# Nanobody mutations at the interface with a DUF3006 protein

Target, a DUF3006 domain-containing protein from a Nitrososphaerota archaeon: MLVKIQEIIADKVKVVELDIDNYGSVIPLRELELRLPEDDSVIKVLSSCEYAAIFTESDTNESGKTIILANSVSLDELNEEKKRAIDRMNKK

Starting nanobody (VHH): QVQLVESGGGSVQAGGSLRLSCAASGYTSSLKVMGWFRQAPGKEREGVAALWPKFGDTYYADSVKGRFTVSLDNAKNTVYLQMNSLKPEDTALYYCAAADSWVSRPSSPEEYDYWGQGTQVTVSA

The site centred on target strands carrying M1, L2, A53 to S58 and I68 to S72, beside the charged helical residues E77, E81, R84 and R88. The binder's CDR2 lay against the strands, CDR3 made backbone hydrogen bonds to target M1 and T56, and CDR1 reached the helical surface.

All structures and outcomes here were predicted by computation, and none has been checked by experiment. Numbering is sequential along each chain rather than by an antibody scheme. Each mutant was made from, and compared with, the incumbent, meaning the best binder design so far.

## 1. W52->Y

W52->Y yielded a binder predicted to grip the target far less firmly than the starting design. Binder W52, in CDR2, had spanned target A53, I54, F55, L69, A70 and N71. The mutant could not be placed reliably, perhaps because tyrosine's single ring covers these strands less well.

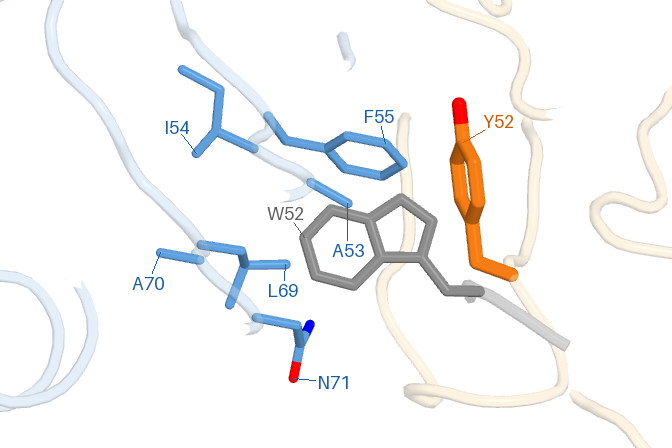
W52->Y against target A53 to F55 and L69 to N71, with the old side chain gray, the new one orange and target residues blue. Only one of the repeated predictions is pictured each time, with dashes for its possible hydrogen bonds; the text counts only contacts that most of the models share.

## 2. K32->R, F55->I, S104->Q

In our computational screen, K32->R, F55->I and S104->Q together were predicted to weaken binding greatly. Binder K32 had formed a salt bridge with target E81, binder F55 had touched target N71 and V73, and binder S104 had hydrogen-bonded to target T56. Any of these interactions could have suffered.

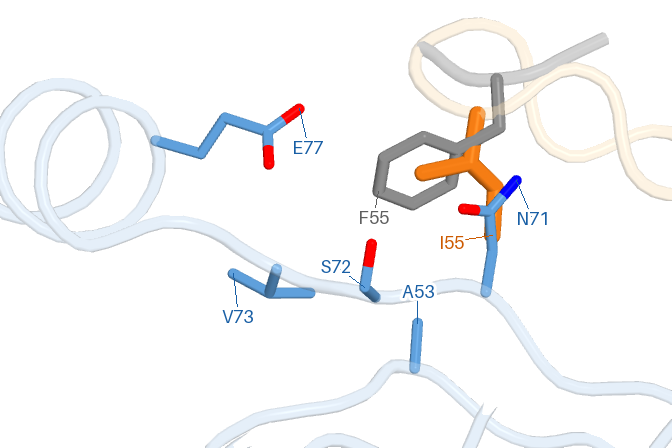
F55->I overlaid on the earlier pose, near target N71 and V73.

## 3. P106->A

In this model, P106->A appeared to leave the nanobody much worse at binding. Binder P106, in CDR3, had rested on target F55. Alanine offers less surface and frees the backbone, so it may have cost both packing and loop shape.

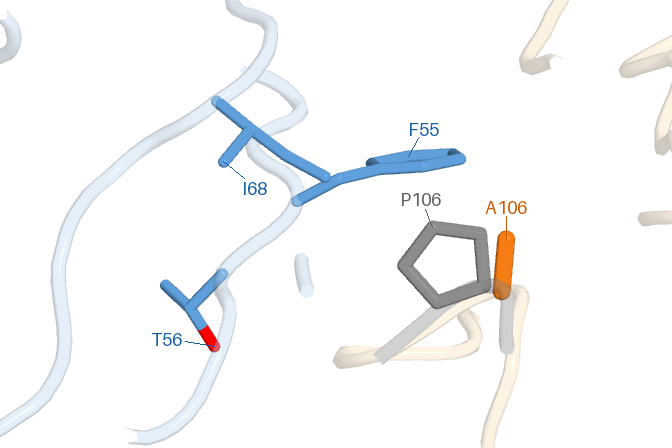
P106->A beside target F55, T56 and I68.

## 4. D57->Y, W102->L, R105->Y

D57->Y, W102->L and R105->Y amounted to a large predicted setback. Binder D57 had hydrogen-bonded to target N71, and binder W102 had lain against target M1, L2, A53 and E81. Binder R105 had only grazed the target, making the other two mutations the likelier causes.

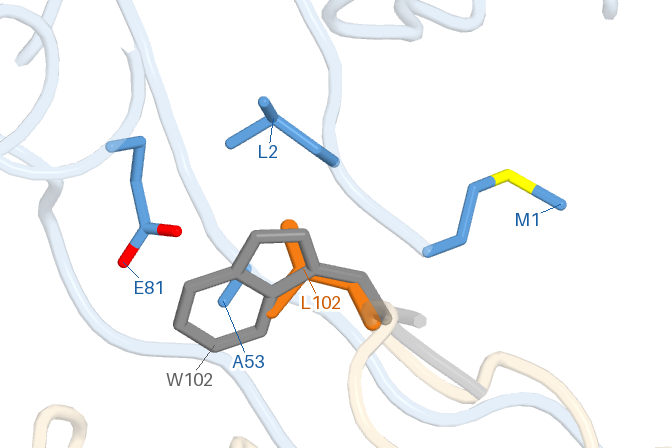
W102->L overlaid on the earlier pose, among target M1, L2, A53 and E81.

## 5. Y27->N, V33->N, Y59->G

Benchmarked against the incumbent, the mutant with Y27->N, V33->N and Y59->G ranked far lower for predicted binding. Binder Y27 had touched target K91, while binder V33 and Y59 had both met target F55. Stripping nonpolar surface from around that ring was a plausible cause.

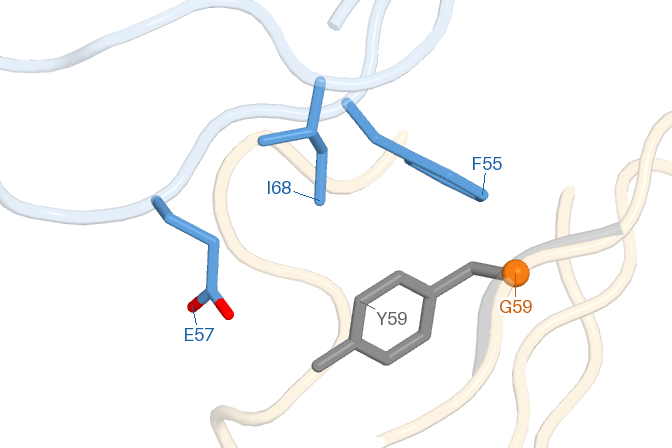
Y59->G overlaid on the earlier pose, near target F55, E57 and I68.

## 6. D57->F

Carrying D57->F, the binder formed a modelled interaction far weaker than the incumbent's. Binder D57, in CDR2, had sat against target L69 and N71. Phenylalanine cannot make its side-chain hydrogen bond to N71, and the ring may have been too bulky for the space.

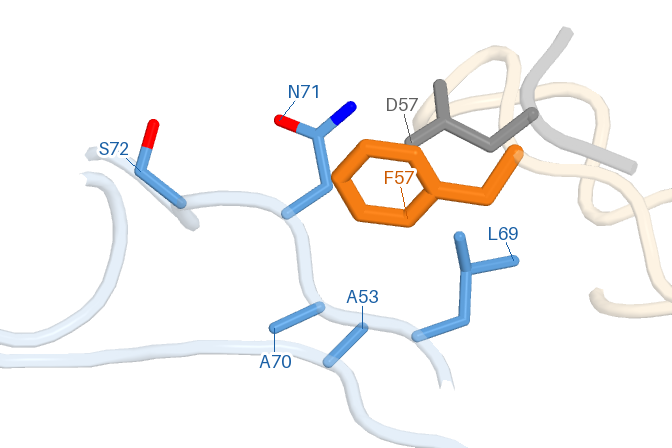
D57->F overlaid on the earlier pose, beside target L69 to S72.

## 7. V33->Y

V33->Y gave a binder expected to hold the target much less firmly. Binder V33, in CDR1, shared target F55 with binder W52, Y59 and P106. No dependable bound structure emerged, but a tyrosine probably overcrowded this cluster.

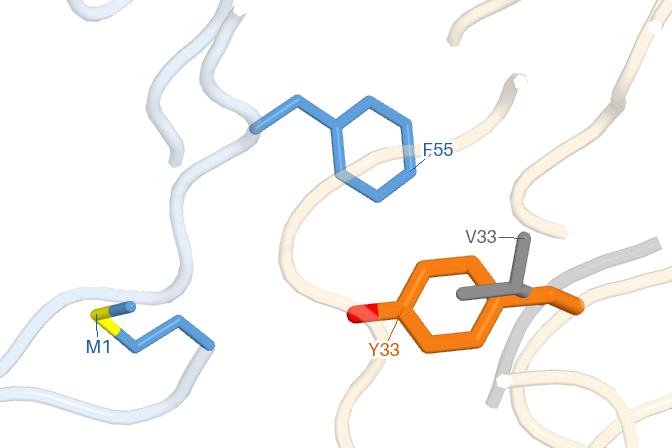
V33->Y near target M1 and F55.

## 8. V33->M, W52->L, R105->E

The combination of V33->M, W52->L and R105->E was predicted to weaken binding sharply. It reshaped two side chains touching target F55 and reversed a charge that had only brushed target T56 and S58. Losing the broad tryptophan ring might have sufficed, as mutant 1 suggested.

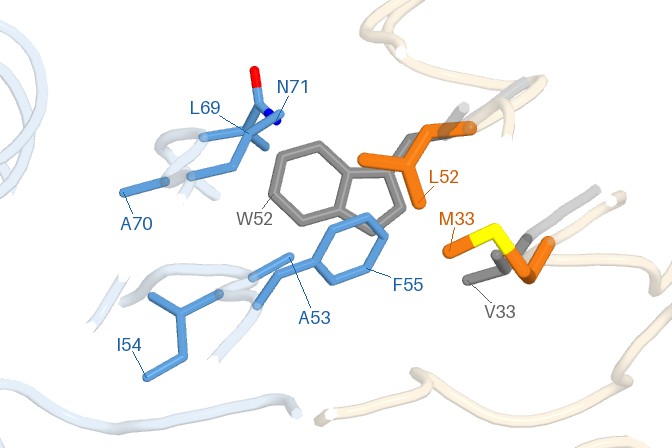
W52->L and V33->M against target A53 to F55 and L69 to N71.

## 9. W102->L

With W102->L alone, the nanobody appeared far worse at binding in the model. Leucine could in principle keep the backbone hydrogen bond to target M1, so the likelier loss was the ring's reach across target M1, L2, A53 and E81. This mutation could also account for mutant 4.

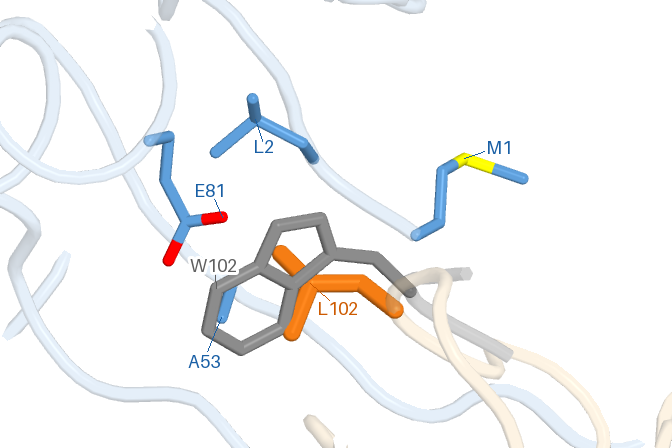
W102->L superposed on the earlier pose, with target M1, L2, A53 and E81.

## 10. Y27->F, F55->P, S104->A

The computed verdict on Y27->F, F55->P and S104->A was a major setback. Binder positions 27 and 104 each lost a hydroxyl, while proline replaced the aromatic ring against target N71 and V73. Proline may also have distorted CDR2, though its effect was not isolated.

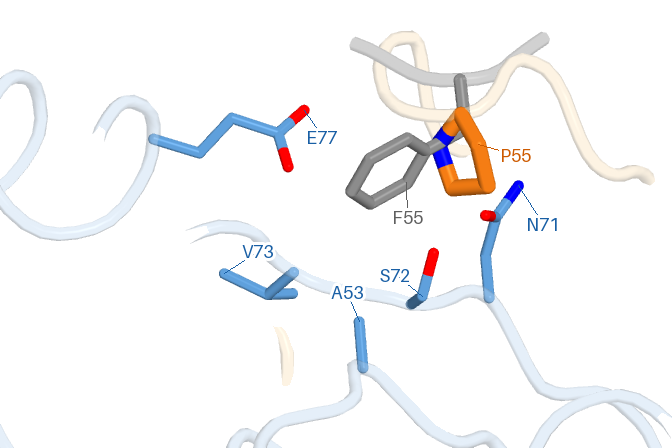
F55->P overlaid on the earlier pose, near target N71 and V73.

## 11. S104->F

The S104->F mutant ranked far below the incumbent for predicted binding. Binder S104 had nestled against target M1, its backbone hydrogen-bonded to that of target T56. Such close pairing probably left little room for a phenyl ring.

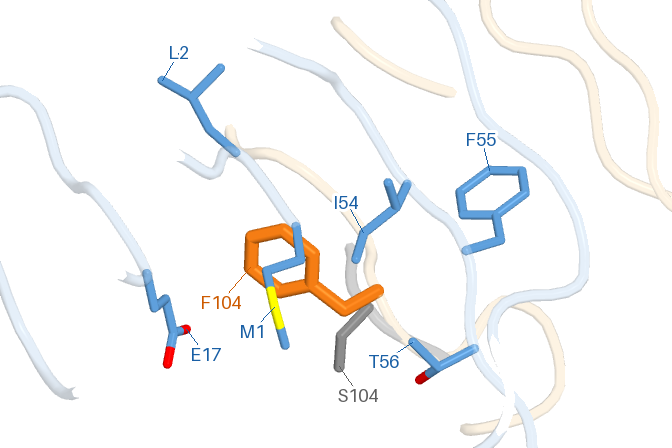
S104->F overlaid on the earlier pose, among target M1, I54 and T56.

## 12. Y27->P, F55->I, S104->N

With Y27->P, F55->I and S104->N, the predicted interaction was much weaker than the incumbent's. All three CDRs changed, at positions that had touched target K91, V73 and M1 respectively. The mutant's placement was too uncertain to show which mattered.

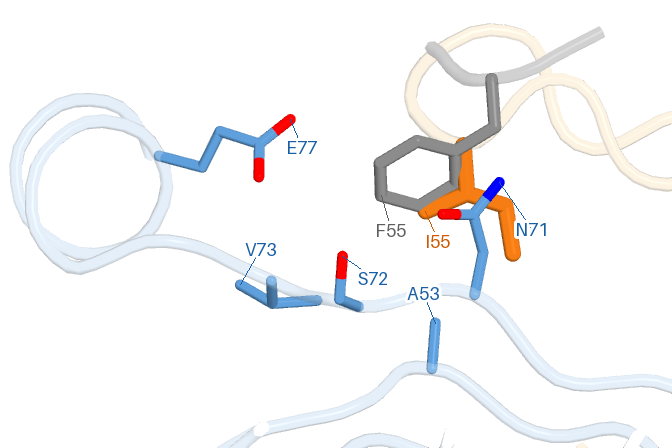
F55->I superposed on the earlier pose, with target A53, N71 and V73.

## 13. W52->Y, D57->F, T58->L

W52->Y, D57->F and T58->L produced a binder with a far looser predicted grip. The first two, both facing target L69 and N71, had each been damaging alone. Little could therefore be learned about binder T58, which had only skimmed target L69.

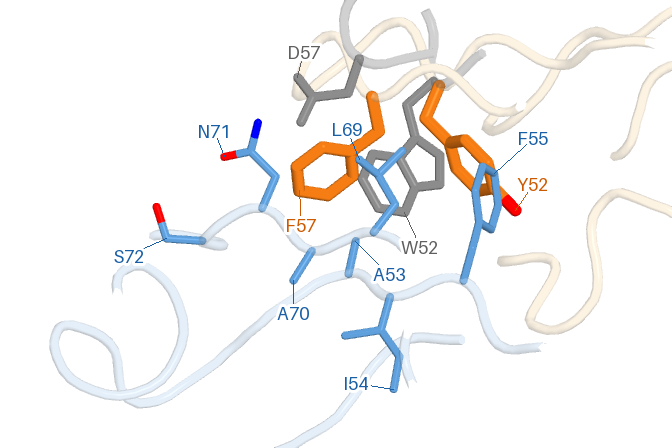
W52->Y and D57->F overlaid on the earlier pose, against target F55, L69 and N71.

## 14. Y27->I, S30->Q, T58->S

In the screen, Y27->I, S30->Q and T58->S were predicted to strengthen binding, and this mutant became the incumbent. Binder I27 gave up tyrosine's contact with target K91, whereas binder Q30 reached target R88, where serine had made no lasting contact. Binder S58 still only grazed target L69.

Elsewhere, binder K54 shifted from target E77 to R84, binder P106 gained target I68, and binder D57 lost its hydrogen bond to target N71. Glutamine's longer polar side chain may have suited the charged helix, but no single mutation could be credited.

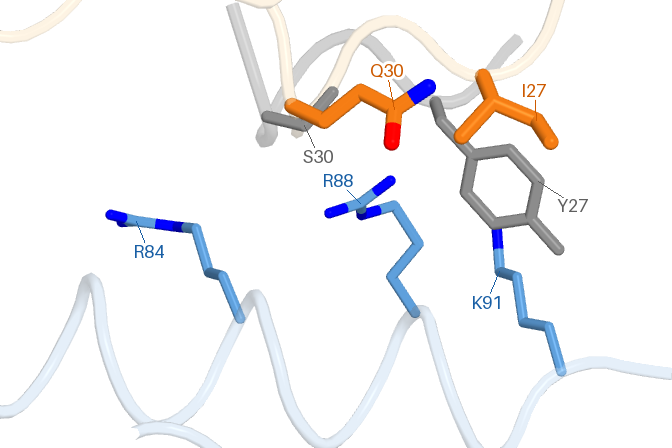
Y27->I and S30->Q near target R84, R88 and K91.

## 15. K54->E

In the model, K54->E left the binder much worse at binding than the new incumbent. Binder K54 had lain against target R84 despite their like charges, so glutamate might have looked favorable. The contacts did not explain the result, although repulsion from target E77 and E81 was possible.

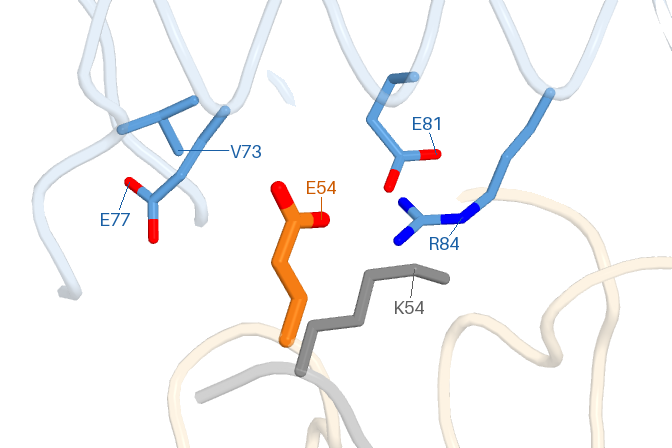
K54->E overlaid on the earlier pose, near target E77, E81 and R84.

## 16. W52->D

W52->D was a severe setback in the predictions. It exchanged the ring spanning target A53 to F55 and L69 to N71 for a short, charged side chain. That probably sacrificed packing and put a carboxylate against a largely nonpolar surface.

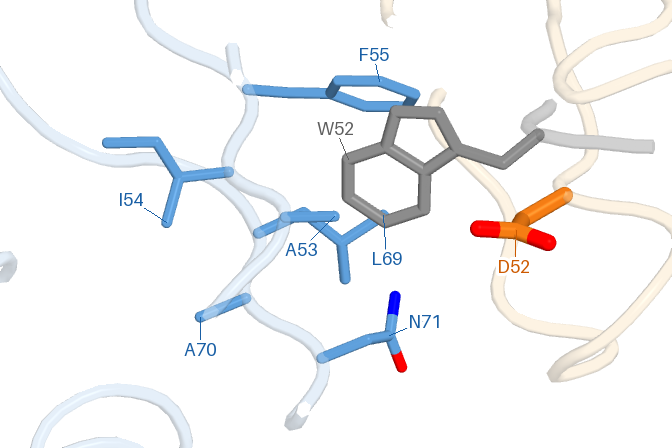
W52->D against target A53 to F55 and L69 to N71.

## 17. F55->W, Y59->F, S104->P

Set against the incumbent, the mutant with F55->W, Y59->F and S104->P ranked much lower for computed binding. The binder gained bulk beside target A53, N71 and V73 and lost a hydroxyl near target F55 and I68. Proline, lacking serine's hydroxyl and backbone NH, may have disrupted hydrogen bonding to target T56, though the effects were inseparable.

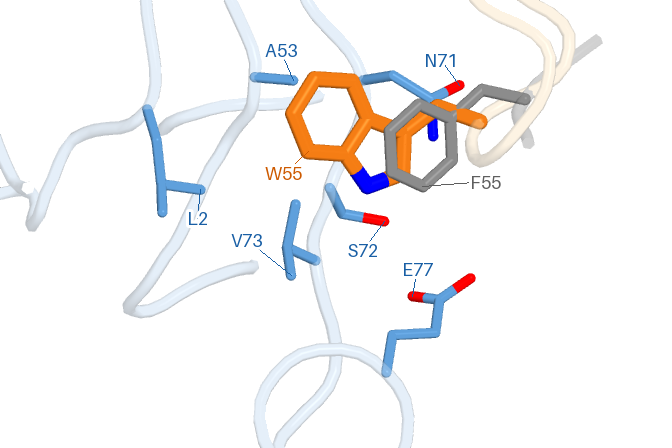
F55->W overlaid on the earlier pose, near target A53, N71 and V73.

## 18. W52->Y, D57->F, S104->Y

Bearing W52->Y, D57->F and S104->Y, the binder made a far weaker modelled interaction than the incumbent. Two individually damaging CDR2 mutations came with a bulky ring beside target M1 and T56, as in mutant 11. Each could have contributed.

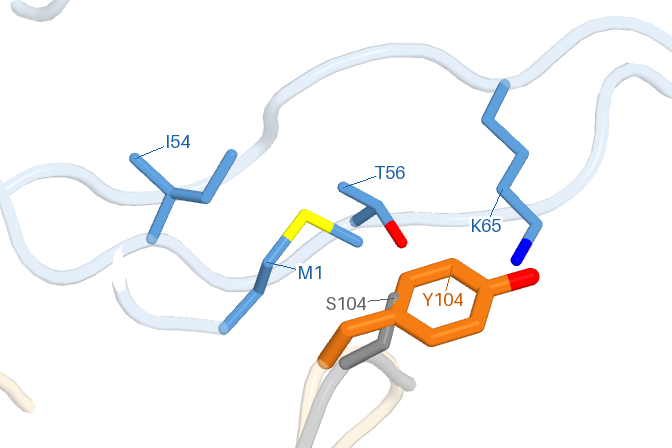
S104->Y overlaid on the earlier pose, among target M1, I54, T56 and K65.

## 19. D57->S

D57->S yielded a binder predicted to grip the target more firmly than the incumbent, and it was kept. Binder D57 had by then retained only its contact with target L69. Serine kept this and restored packing and a hydrogen bond with target N71, while binder F55 gained contact with target E77. A small, neutral hydroxyl group apparently fitted better than a carboxylate or an aromatic ring.

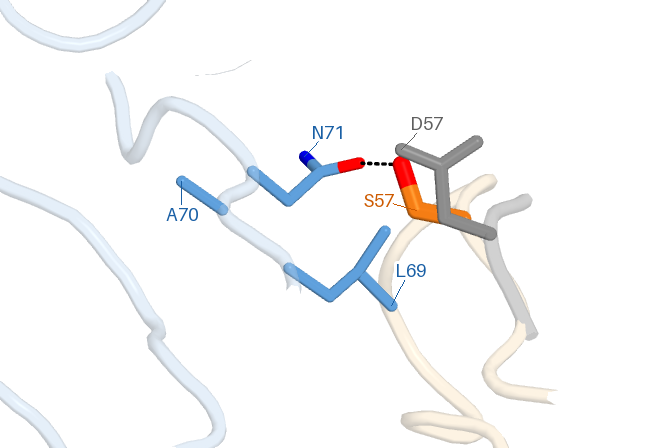
D57->S beside target L69, A70 and N71.

## The final design

The best design carried Y27->I, S30->Q, D57->S and T58->S. It ranked above the start for predicted binding, and its interface was modelled with moderate confidence.

Final sequence: QVQLVESGGGSVQAGGSLRLSCAASGITSQLKVMGWFRQAPGKEREGVAALWPKFGSSYYADSVKGRFTVSLDNAKNTVYLQMNSLKPEDTALYYCAAADSWVSRPSSPEEYDYWGQGTQVTVSA

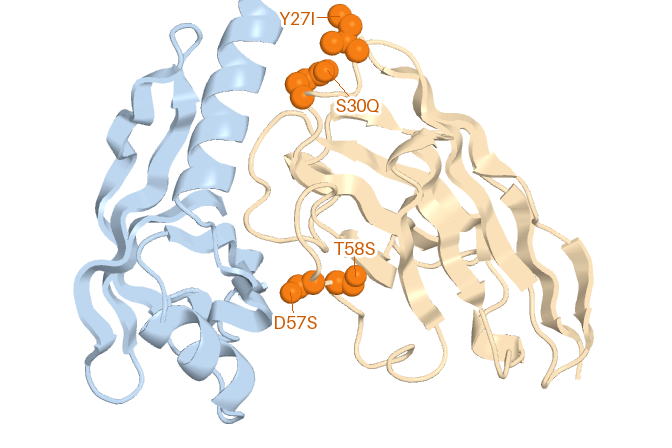
The final complex, with the target pale blue, the binder pale orange and side chains that differ from the start as orange spheres.

## What this target wants from a binder

The predictions favored broad aromatic cover on the strands, with binder W52 across target A53 to F55 and L69 to N71, and binder W102 against target M1 and L2. Around target F55 they preferred binder V33 to tyrosine and binder P106 to alanine. Binder F55 and Y59 added aromatic contacts and binder K32 paired with target E81, but these three were never mutated alone.

Small polar side chains were favored at binder 57, facing target N71, and binder 104, facing target T56. Along the helical surface, the predictions preferred lysine to glutamate at binder 54, and supported binder Q30 against target R88 only as part of a set with binder I27 and S58.

The changes to avoid, on this computed evidence, were shrinking either interface tryptophan, putting aromatic rings at binder 33, 57 or 104, and reversing a charge on the strength of one neighboring residue.